# Nanobody edits against ribonuclease VapC

The target, ribonuclease VapC from unclassified Acidobacteriota: MTFLDTGFLFALVSKKDAHHARVVEVFRTFKNLRLADHLLTTNHVIAETITLTLKVGHAEAARVGEQLYAEKLARIHWASPDEERAAFAYFKRHQDQTYSFVDCLSFVVMEKLGLNEALAVDSDFTHRFTARPGPLRR

The starting nanobody binder, numbered sequentially along its chain: QVQLQESGGGLVQAGGSLRLSCAASGSISSIDLVGWYRQAPGKQREFVAISDDGGADYAGSVKGRFTISRDNAKNTVYLQMNSLEPEDTAVYYCNVLELIIFYWGQGTQVTVSA

Modelled complex:
Amino acid sequence: MTFLDTGFLFALVSKKDAHHARVVEVFRTFKNLRLADHLLTTNHVIAETITLTLKVGHAEAARVGEQLYAEKLARIHWASPDEERAAFAYFKRHQDQTYSFVDCLSFVVMEKLGLNEALAVDSDFTHRFTARPGPLRR
Amino acid sequence: QVQLQESGGGLVQAGGSLRLSCAASGSISSIDLVGWYRQAPGKQREFVAISDDGGADYAGSVKGRFTISRDNAKNTVYLQMNSLEPEDTAVYYCNVLELIIFYWGQGTQVTVSA
Repeated sequence: MTFLDTGFLFALVSKKDAHHARVVEVFRTFKNLRLADHLLTTNHVIAETITLTLKVGHAEAARVGEQLYAEKLARIHWASPDEERAAFAYFKRHQDQTYSFVDCLSFVVMEKLGLNEALAVDSDFTHRFTARPGPLRR
Repeated sequence: QVQLQESGGGLVQAGGSLRLSCAASGSISSIDLVGWYRQAPGKQREFVAISDDGGADYAGSVKGRFTISRDNAKNTVYLQMNSLEPEDTAVYYCNVLELIIFYWGQGTQVTVSA
């Protein structure tokens, strides 16, 4: 089971994103798998992705939201109040980092469920987890 | 909503060639990844070819004989199949990645006679 992050999803949808080709290549490696059996995301990632995809267009954001809520790409972990409070405590504790609240919730959920790998493009996941494709190299 | 329409299948003698086409229509933002798969009777669907803007990969059994290509202006994907063998007999399906999911065609029959 692999966690699916907002940055990966947005890079997949936006052809102009710097990571677009890299996230498409990750999908190229899956070839013929049932992705929803292997991917997990949160309701907070979904909300953030729909909001961010408005930059591409409202129709695209709506279609992406329909696909995510239908679990066509990933299963949904619906965050509990305790998980959200833990995410906020994590957010406050890491004042030296630029983690978003949604990233902190993702880390709390991944730790709770024993997930070690994420589909993500930024460095925020790489401290504690393996990120595919991860941040750009020089 | 994306619709895919495959064409170009048929009956061909071993050693012959066919070109399959897969036309995409509907609400299309971009097509980033395109693929061909095949299924012989009583077998599981198997990978044939996959391509993005930068390159293509092929199943070992078709490498050197099959070529995937596309015409982005027409939203159409092609599979050129050369040196066909009876083992290539199958229903061929195209797929495309549009936004975050793959869309699939209904398939086209290719039959290769000895």

Every structure and outcome here is a computed prediction, and none comes from a binding experiment.

1. We begin with p.Leu99Tyr in the binder's CDR3, and in silico it underperforms the starting design, which is our reference until a mutant surpasses it. Tyrosine meets the same target residues as leucine: Val13, Glu60, Arg63 and Val64. Elsewhere, binder Leu33 loses target Phe27 and binder Ser27 loses its backbone hydrogen bond to target Arg63, so the larger ring may be disturbing CDR1.

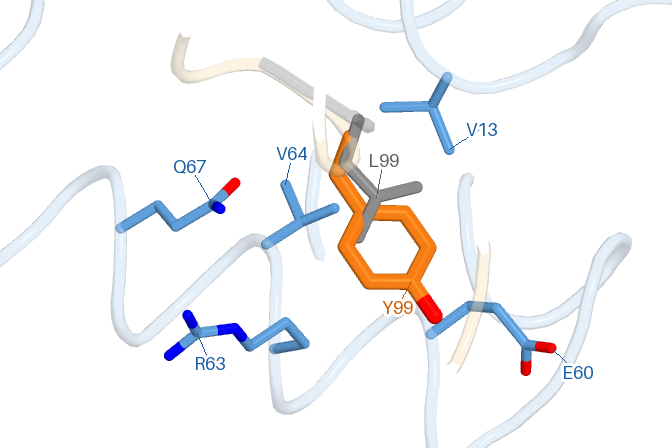
The p.Leu99Tyr edit, old side chain gray and new orange, with target Val13, Glu60, Arg63, Val64 and Gln67 in blue. These views use one predicted model apiece and draw its polar contacts as dashes; the discussion ignores those that don't recur across predictions.

2. In CDR2, p.Asp57Pro also underperforms. Aspartate forms a salt bridge with target Arg28, whereas proline finds no lasting partner on the target. The missing charge is a likely cause, although proline also restricts the backbone, and this mutant cannot separate the two effects.

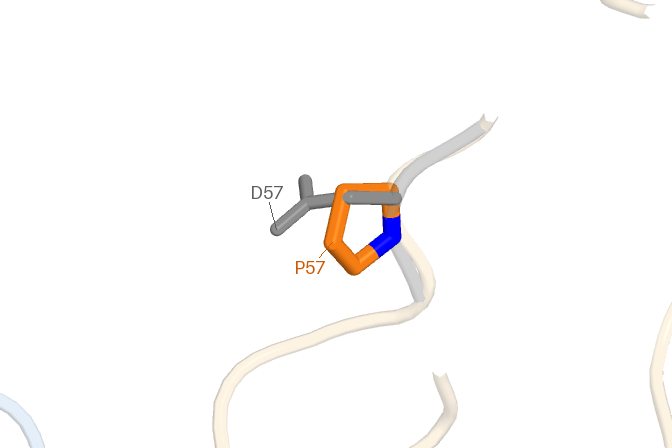
The p.Asp57Pro edit, with the old binder laid onto the new pose and no target residue near enough to draw.

3. With p.Leu97Trp in CDR3, the mutant underperforms the reference by a wide margin. Leucine rests against target Phe27, a natural pairing of hydrophobic groups. Tryptophan may be too large for that spot, but the mutant cannot be placed reliably on the target, so we have no new contacts to interpret.

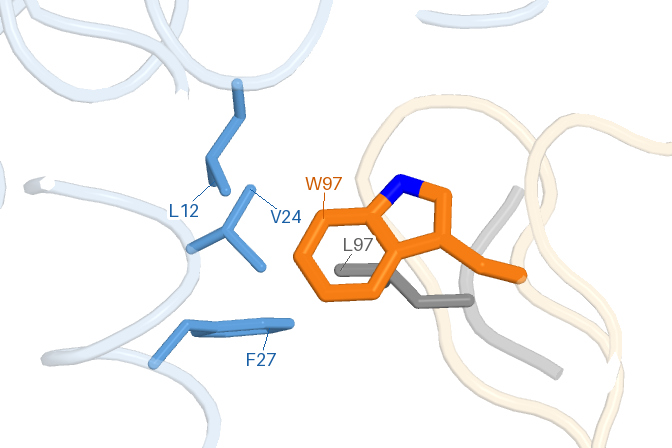
The p.Leu97Trp edit beside target Leu12, Val24 and Phe27.

4. Next is p.Asp52Arg in CDR2, which underperforms in silico. The aspartate has mixed surroundings: it forms a salt bridge with target Arg28 but lies near the negative target Glu25. Arginine could in principle pair with that glutamate, yet it holds no steady contact with the target. Reversing the charge appears to give up one partner without securing the other.

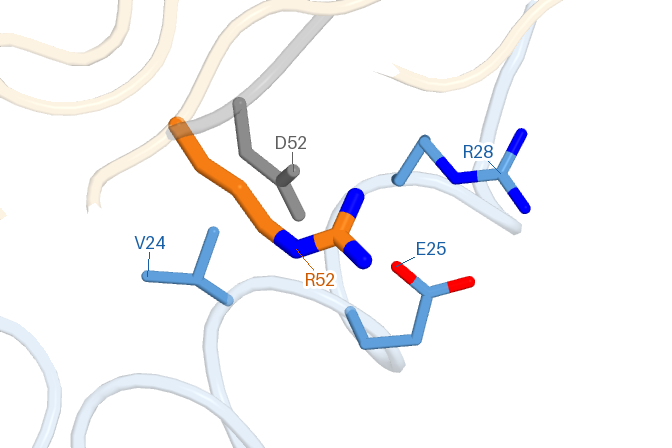
The p.Asp52Arg edit with target Val24, Glu25 and Arg28.

5. Turning to CDR1, we find that p.Leu33Gln underperforms. Leucine lies against target Val24, Phe27 and Arg28, and glutamine keeps only Val24. Binder Tyr37 gains a hydrogen bond to target Arg28, while binder Phe47 parts from target Lys31. A polar amide is probably a poor substitute for leucine beside an aromatic ring.

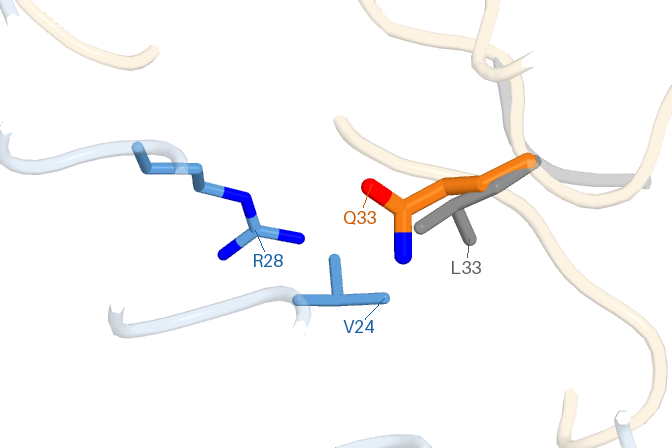
The p.Leu33Gln edit near target Val24 and Arg28, with the old binder superimposed on the new pose.

6. The CDR2 edit p.Ile50Leu underperforms the reference. Both side chains touch target Arg28, and nothing else at the interface changes. These residues are isomers that branch at different carbons, so shape may matter, but the contacts do not explain the result.

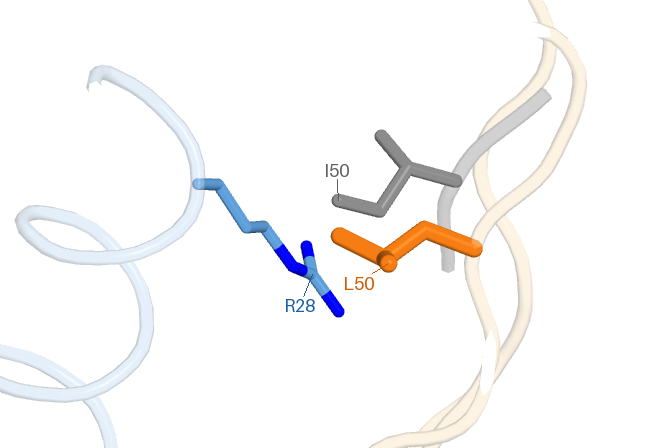
The p.Ile50Leu edit next to target Arg28.

7. Back in CDR1, p.Leu33Arg underperforms heavily in silico. Where leucine nestles among target Val24, Phe27 and Arg28, the mutant yields no trustworthy arrangement of the complex. We can only infer that a long, positive side chain is unwelcome on a hydrophobic patch bordered by another arginine.

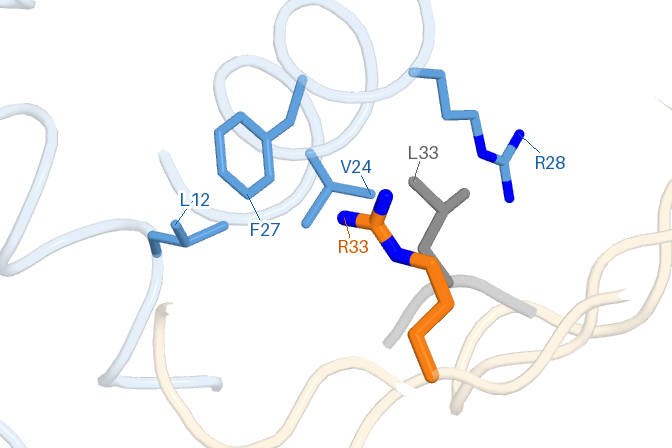
The p.Leu33Arg edit among target Leu12, Val24, Phe27 and Arg28.

8. One position earlier in CDR1, p.Asp32Arg underperforms. Aspartate hydrogen-bonds to target His20 and touches Val24. Arginine instead bonds to the backbone of target Val13 and lies along target Lys15, bringing positive charges together. That repulsion, along with the loss of the His20 bond, plausibly outweighs the new interaction.

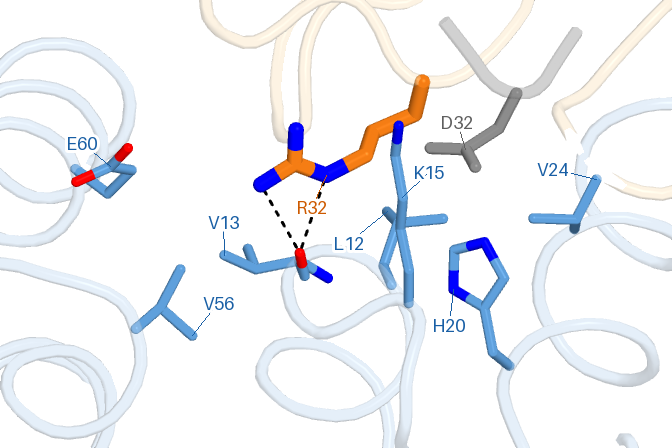
The p.Asp32Arg edit with target residues including Val13, Lys15, His20 and Val24.

9. The mutant carrying p.Leu33Asn underperforms as well. Asparagine stays beside target Val24 and adds a hydrogen bond to target His20, but it gives up leucine's contacts with target Phe27 and Arg28. Here an extra hydrogen bond does not seem to repay the lost packing.

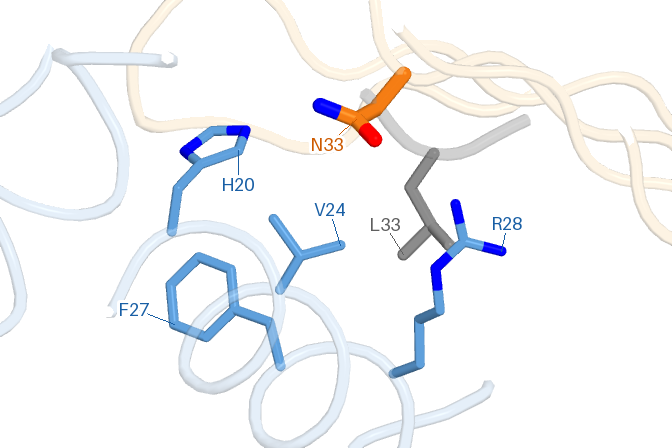
The p.Leu33Asn edit with target His20, Val24, Phe27 and Arg28.

10. An aromatic residue at the same position, p.Leu33Tyr, underperforms in silico. Tyrosine leans on target His20 and Val24, leaving Phe27 and Arg28. As with glutamine and asparagine, binder Phe47 also loses target Lys31. The shared pattern suggests that leucine's fit helps seat other parts of the binder.

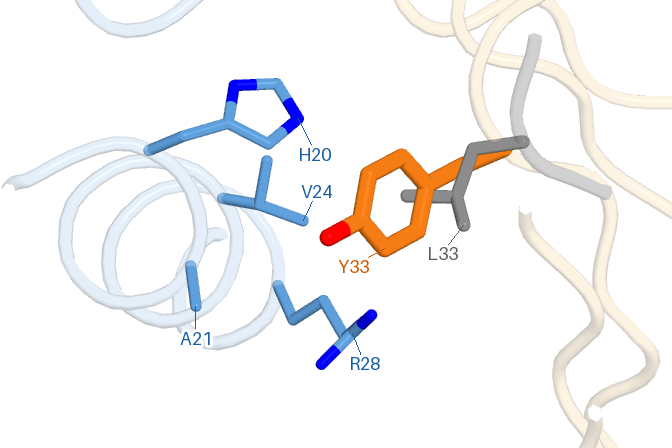
The p.Leu33Tyr edit near target His20, Ala21, Val24 and Arg28, with the old binder overlaid on the new pose.

11. In CDR3, p.Ile100Thr performs on a par with the reference and is not carried forward. Isoleucine sits among target Leu12, Gln67, Leu68 and Leu73. Threonine keeps the Leu68 contact and makes both backbone and side-chain hydrogen bonds with Gln67, while binder Ser29 gains a bond to target Arg63. The polar gains may roughly balance the hydrophobic losses.

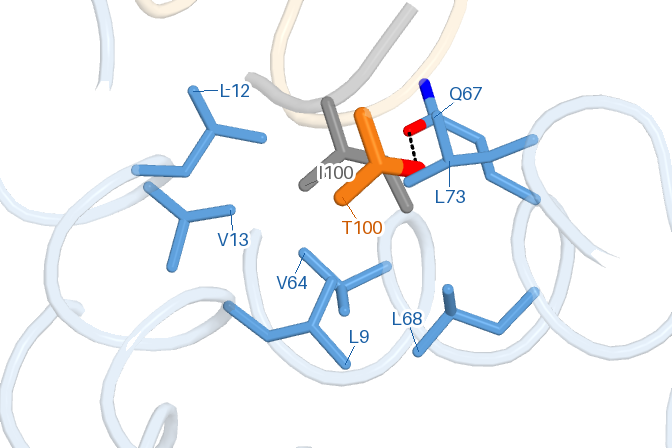
The p.Ile100Thr edit with target residues including Leu12, Gln67, Leu68 and Leu73.

12. Returning to CDR2, p.Asp57Asn underperforms. The salt bridge to target Arg28 dwindles to a glancing contact. Asparagine is close to aspartate in size and lacks proline's backbone restriction, so the two substitutions together point to the negative charge as what matters at binder position 57.

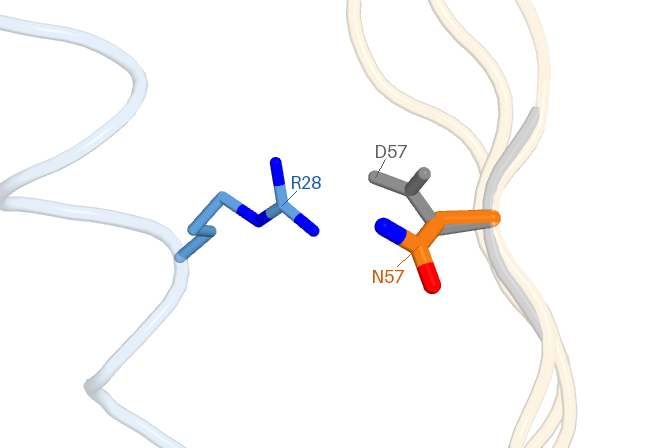
The p.Asp57Asn edit beside target Arg28, with the old binder laid onto the new pose.

13. The same exchange in CDR1, p.Asp32Asn, comes out about level with the reference, which stays unchanged. Asparagine preserves the hydrogen bond to target His20 and the contact with Val24, and adds a bond to the backbone of target Leu12. At this position, hydrogen bonding seems to count for more than negative charge.

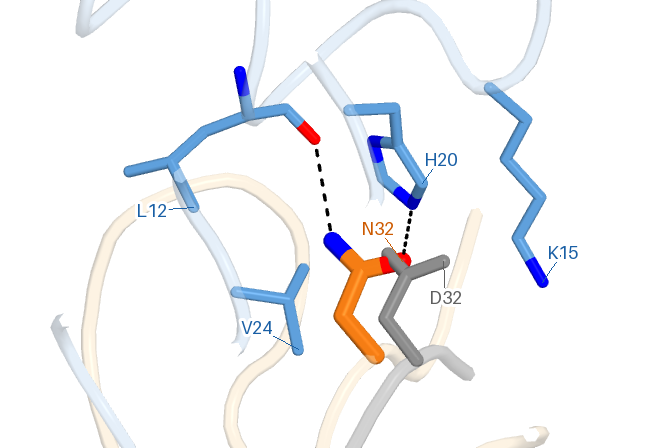
The p.Asp32Asn edit with target Leu12, Lys15, His20 and Val24.

14. With p.Leu97Val in CDR3, the design greatly underperforms in silico. No dependable pose emerges, so we cannot follow what becomes of leucine's contact with target Phe27. Valine may be too short to reach the ring. Since tryptophan also fares much worse, this position appears to need a particular size and shape as well as hydrophobicity.

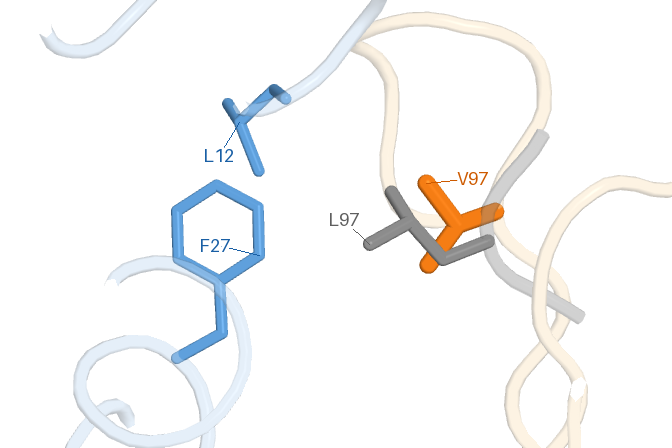
The p.Leu97Val edit near target Leu12 and Phe27.

15. Further along CDR3, p.Ile101Thr outperforms the starting design and becomes the reference. Isoleucine touches target Gln67 and Lys72, and threonine retains only Gln67. Over in CDR2, binder Asp52 gains contact with target Val24 and no longer sits close to the like charge of target Glu25. That shift may help, as may a smaller, polar residue in polar surroundings, but the local contacts alone do not explain the gain.

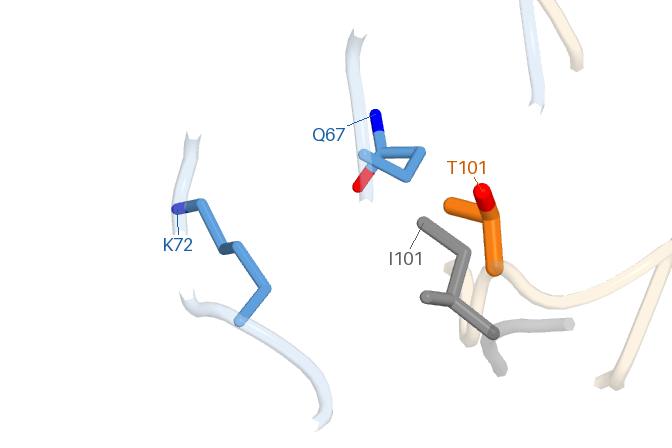
The p.Ile101Thr edit with target Gln67 and Lys72.

16. Added to that design, p.Asp52Thr in CDR2 outperforms the reference in silico and is kept. Like aspartate, threonine touches target Val24 and Arg28, but it replaces the Arg28 salt bridge with hydrogen bonds to both Glu25 and Arg28. A neutral hydroxyl can donate and accept, which probably suits these oppositely charged neighbours better than either aspartate or arginine does.

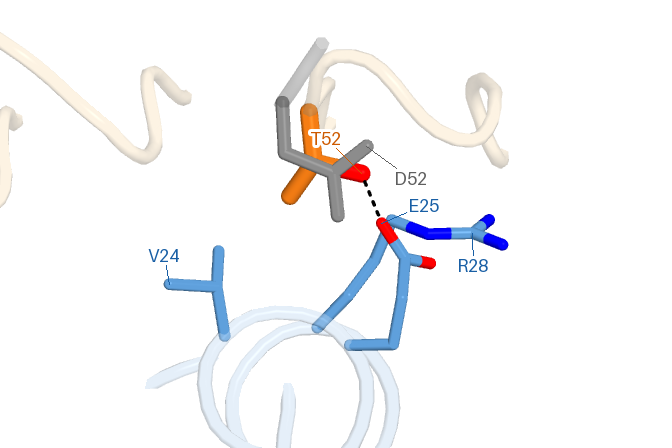
The p.Asp52Thr edit beside target Val24, Glu25 and Arg28.

17. With both threonines in place, p.Leu99Ser in CDR3 outperforms the reference and is carried forward too. Leucine at this stage contacts target Val13 and Arg63. Serine trades those for a hydrogen bond to target Glu60, and binder Thr52 now also rests against target Glu25. Tyrosine offered a hydroxyl in the starting design without making this bond, so serine's short reach may be what positions the group well.

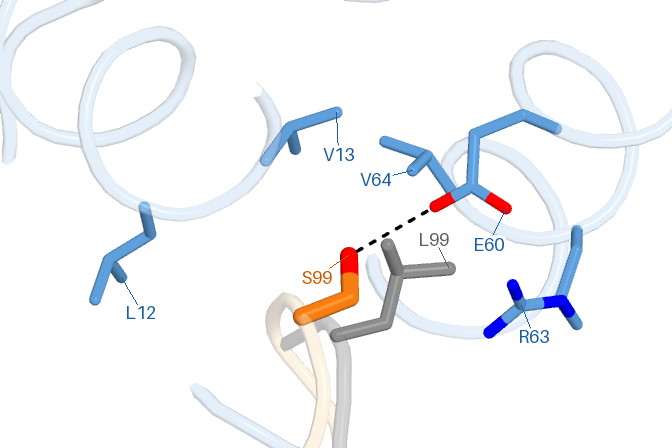
The p.Leu99Ser edit with target Leu12, Val13, Glu60, Arg63 and Val64.

18. Tried on this new reference, p.Ile50Leu in CDR2 again underperforms and is set aside. Isoleucine and leucine both meet target Arg28 and Lys31, so the contacts still offer no explanation. Seeing the result in two backgrounds does suggest a preference for isoleucine's shape.

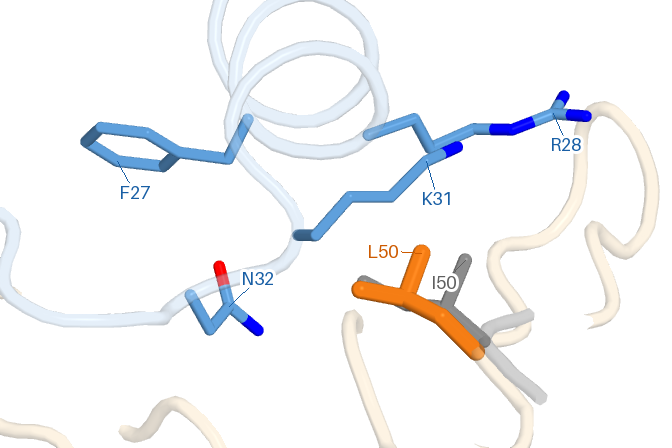
The p.Ile50Leu edit among target Phe27, Arg28, Lys31 and Asn32.

The best design overall combines p.Asp52Thr, p.Leu99Ser and p.Ile101Thr. It outperforms the starting nanobody by a large margin in silico, and its interface is predicted with confidence.

Its sequence is: QVQLQESGGGLVQAGGSLRLSCAASGSISSIDLVGWYRQAPGKQREFVAISTDGGADYAGSVKGRFTISRDNAKNTVYLQMNSLEPEDTAVYYCNVLESITFYWGQGTQVTVSA

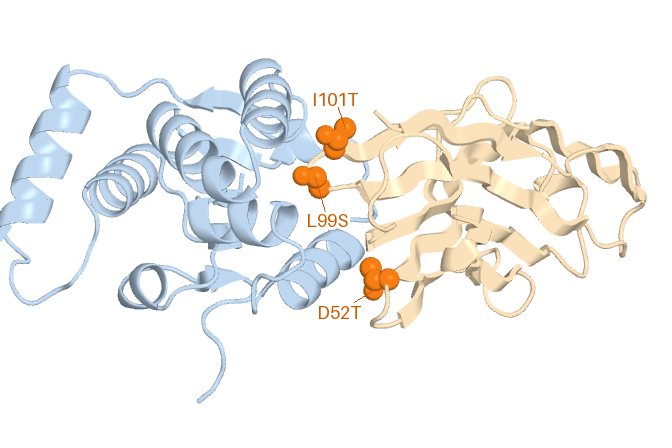
The whole final complex, with the target pale blue, the binder pale orange and the side chains that differ from the start as orange spheres.

So what does this target want from a binder? The predictions favor well-fitted hydrophobic side chains around target Phe27, supplied in the final design by binder Leu33, Leu97 and Phe102. Leucine surpasses every alternative tried at positions 33 and 97. Binder Ile100 covers another patch at target Leu12, Val64 and Leu68, although a threonine that bonds to target Gln67 does about as well in the starting design.

Around those patches, the predictions favor polar groups matched to their neighbours. Binder position 57 calls for a negative charge, which pairs with target Arg28 and Lys31, with binder Ile50 lying against the same residues. Small hydroxyl side chains are preferred at binder position 52, by target Glu25 and Arg28, at position 99, facing target Glu60, and at position 101, beside target Gln67. Binder position 32 accepts aspartate or asparagine as a partner for target His20. Binder Glu98 pairs with target Arg63, and framework Tyr37 and Phe47 meet target Lys31, though no edit tests these.

For predicted binding, the things to avoid are arginine at binder positions 32, 33 and 52, polar replacements for Leu33, a larger or smaller residue in place of Leu97, tyrosine at 99, leucine at 50, and loss of the charge at 57.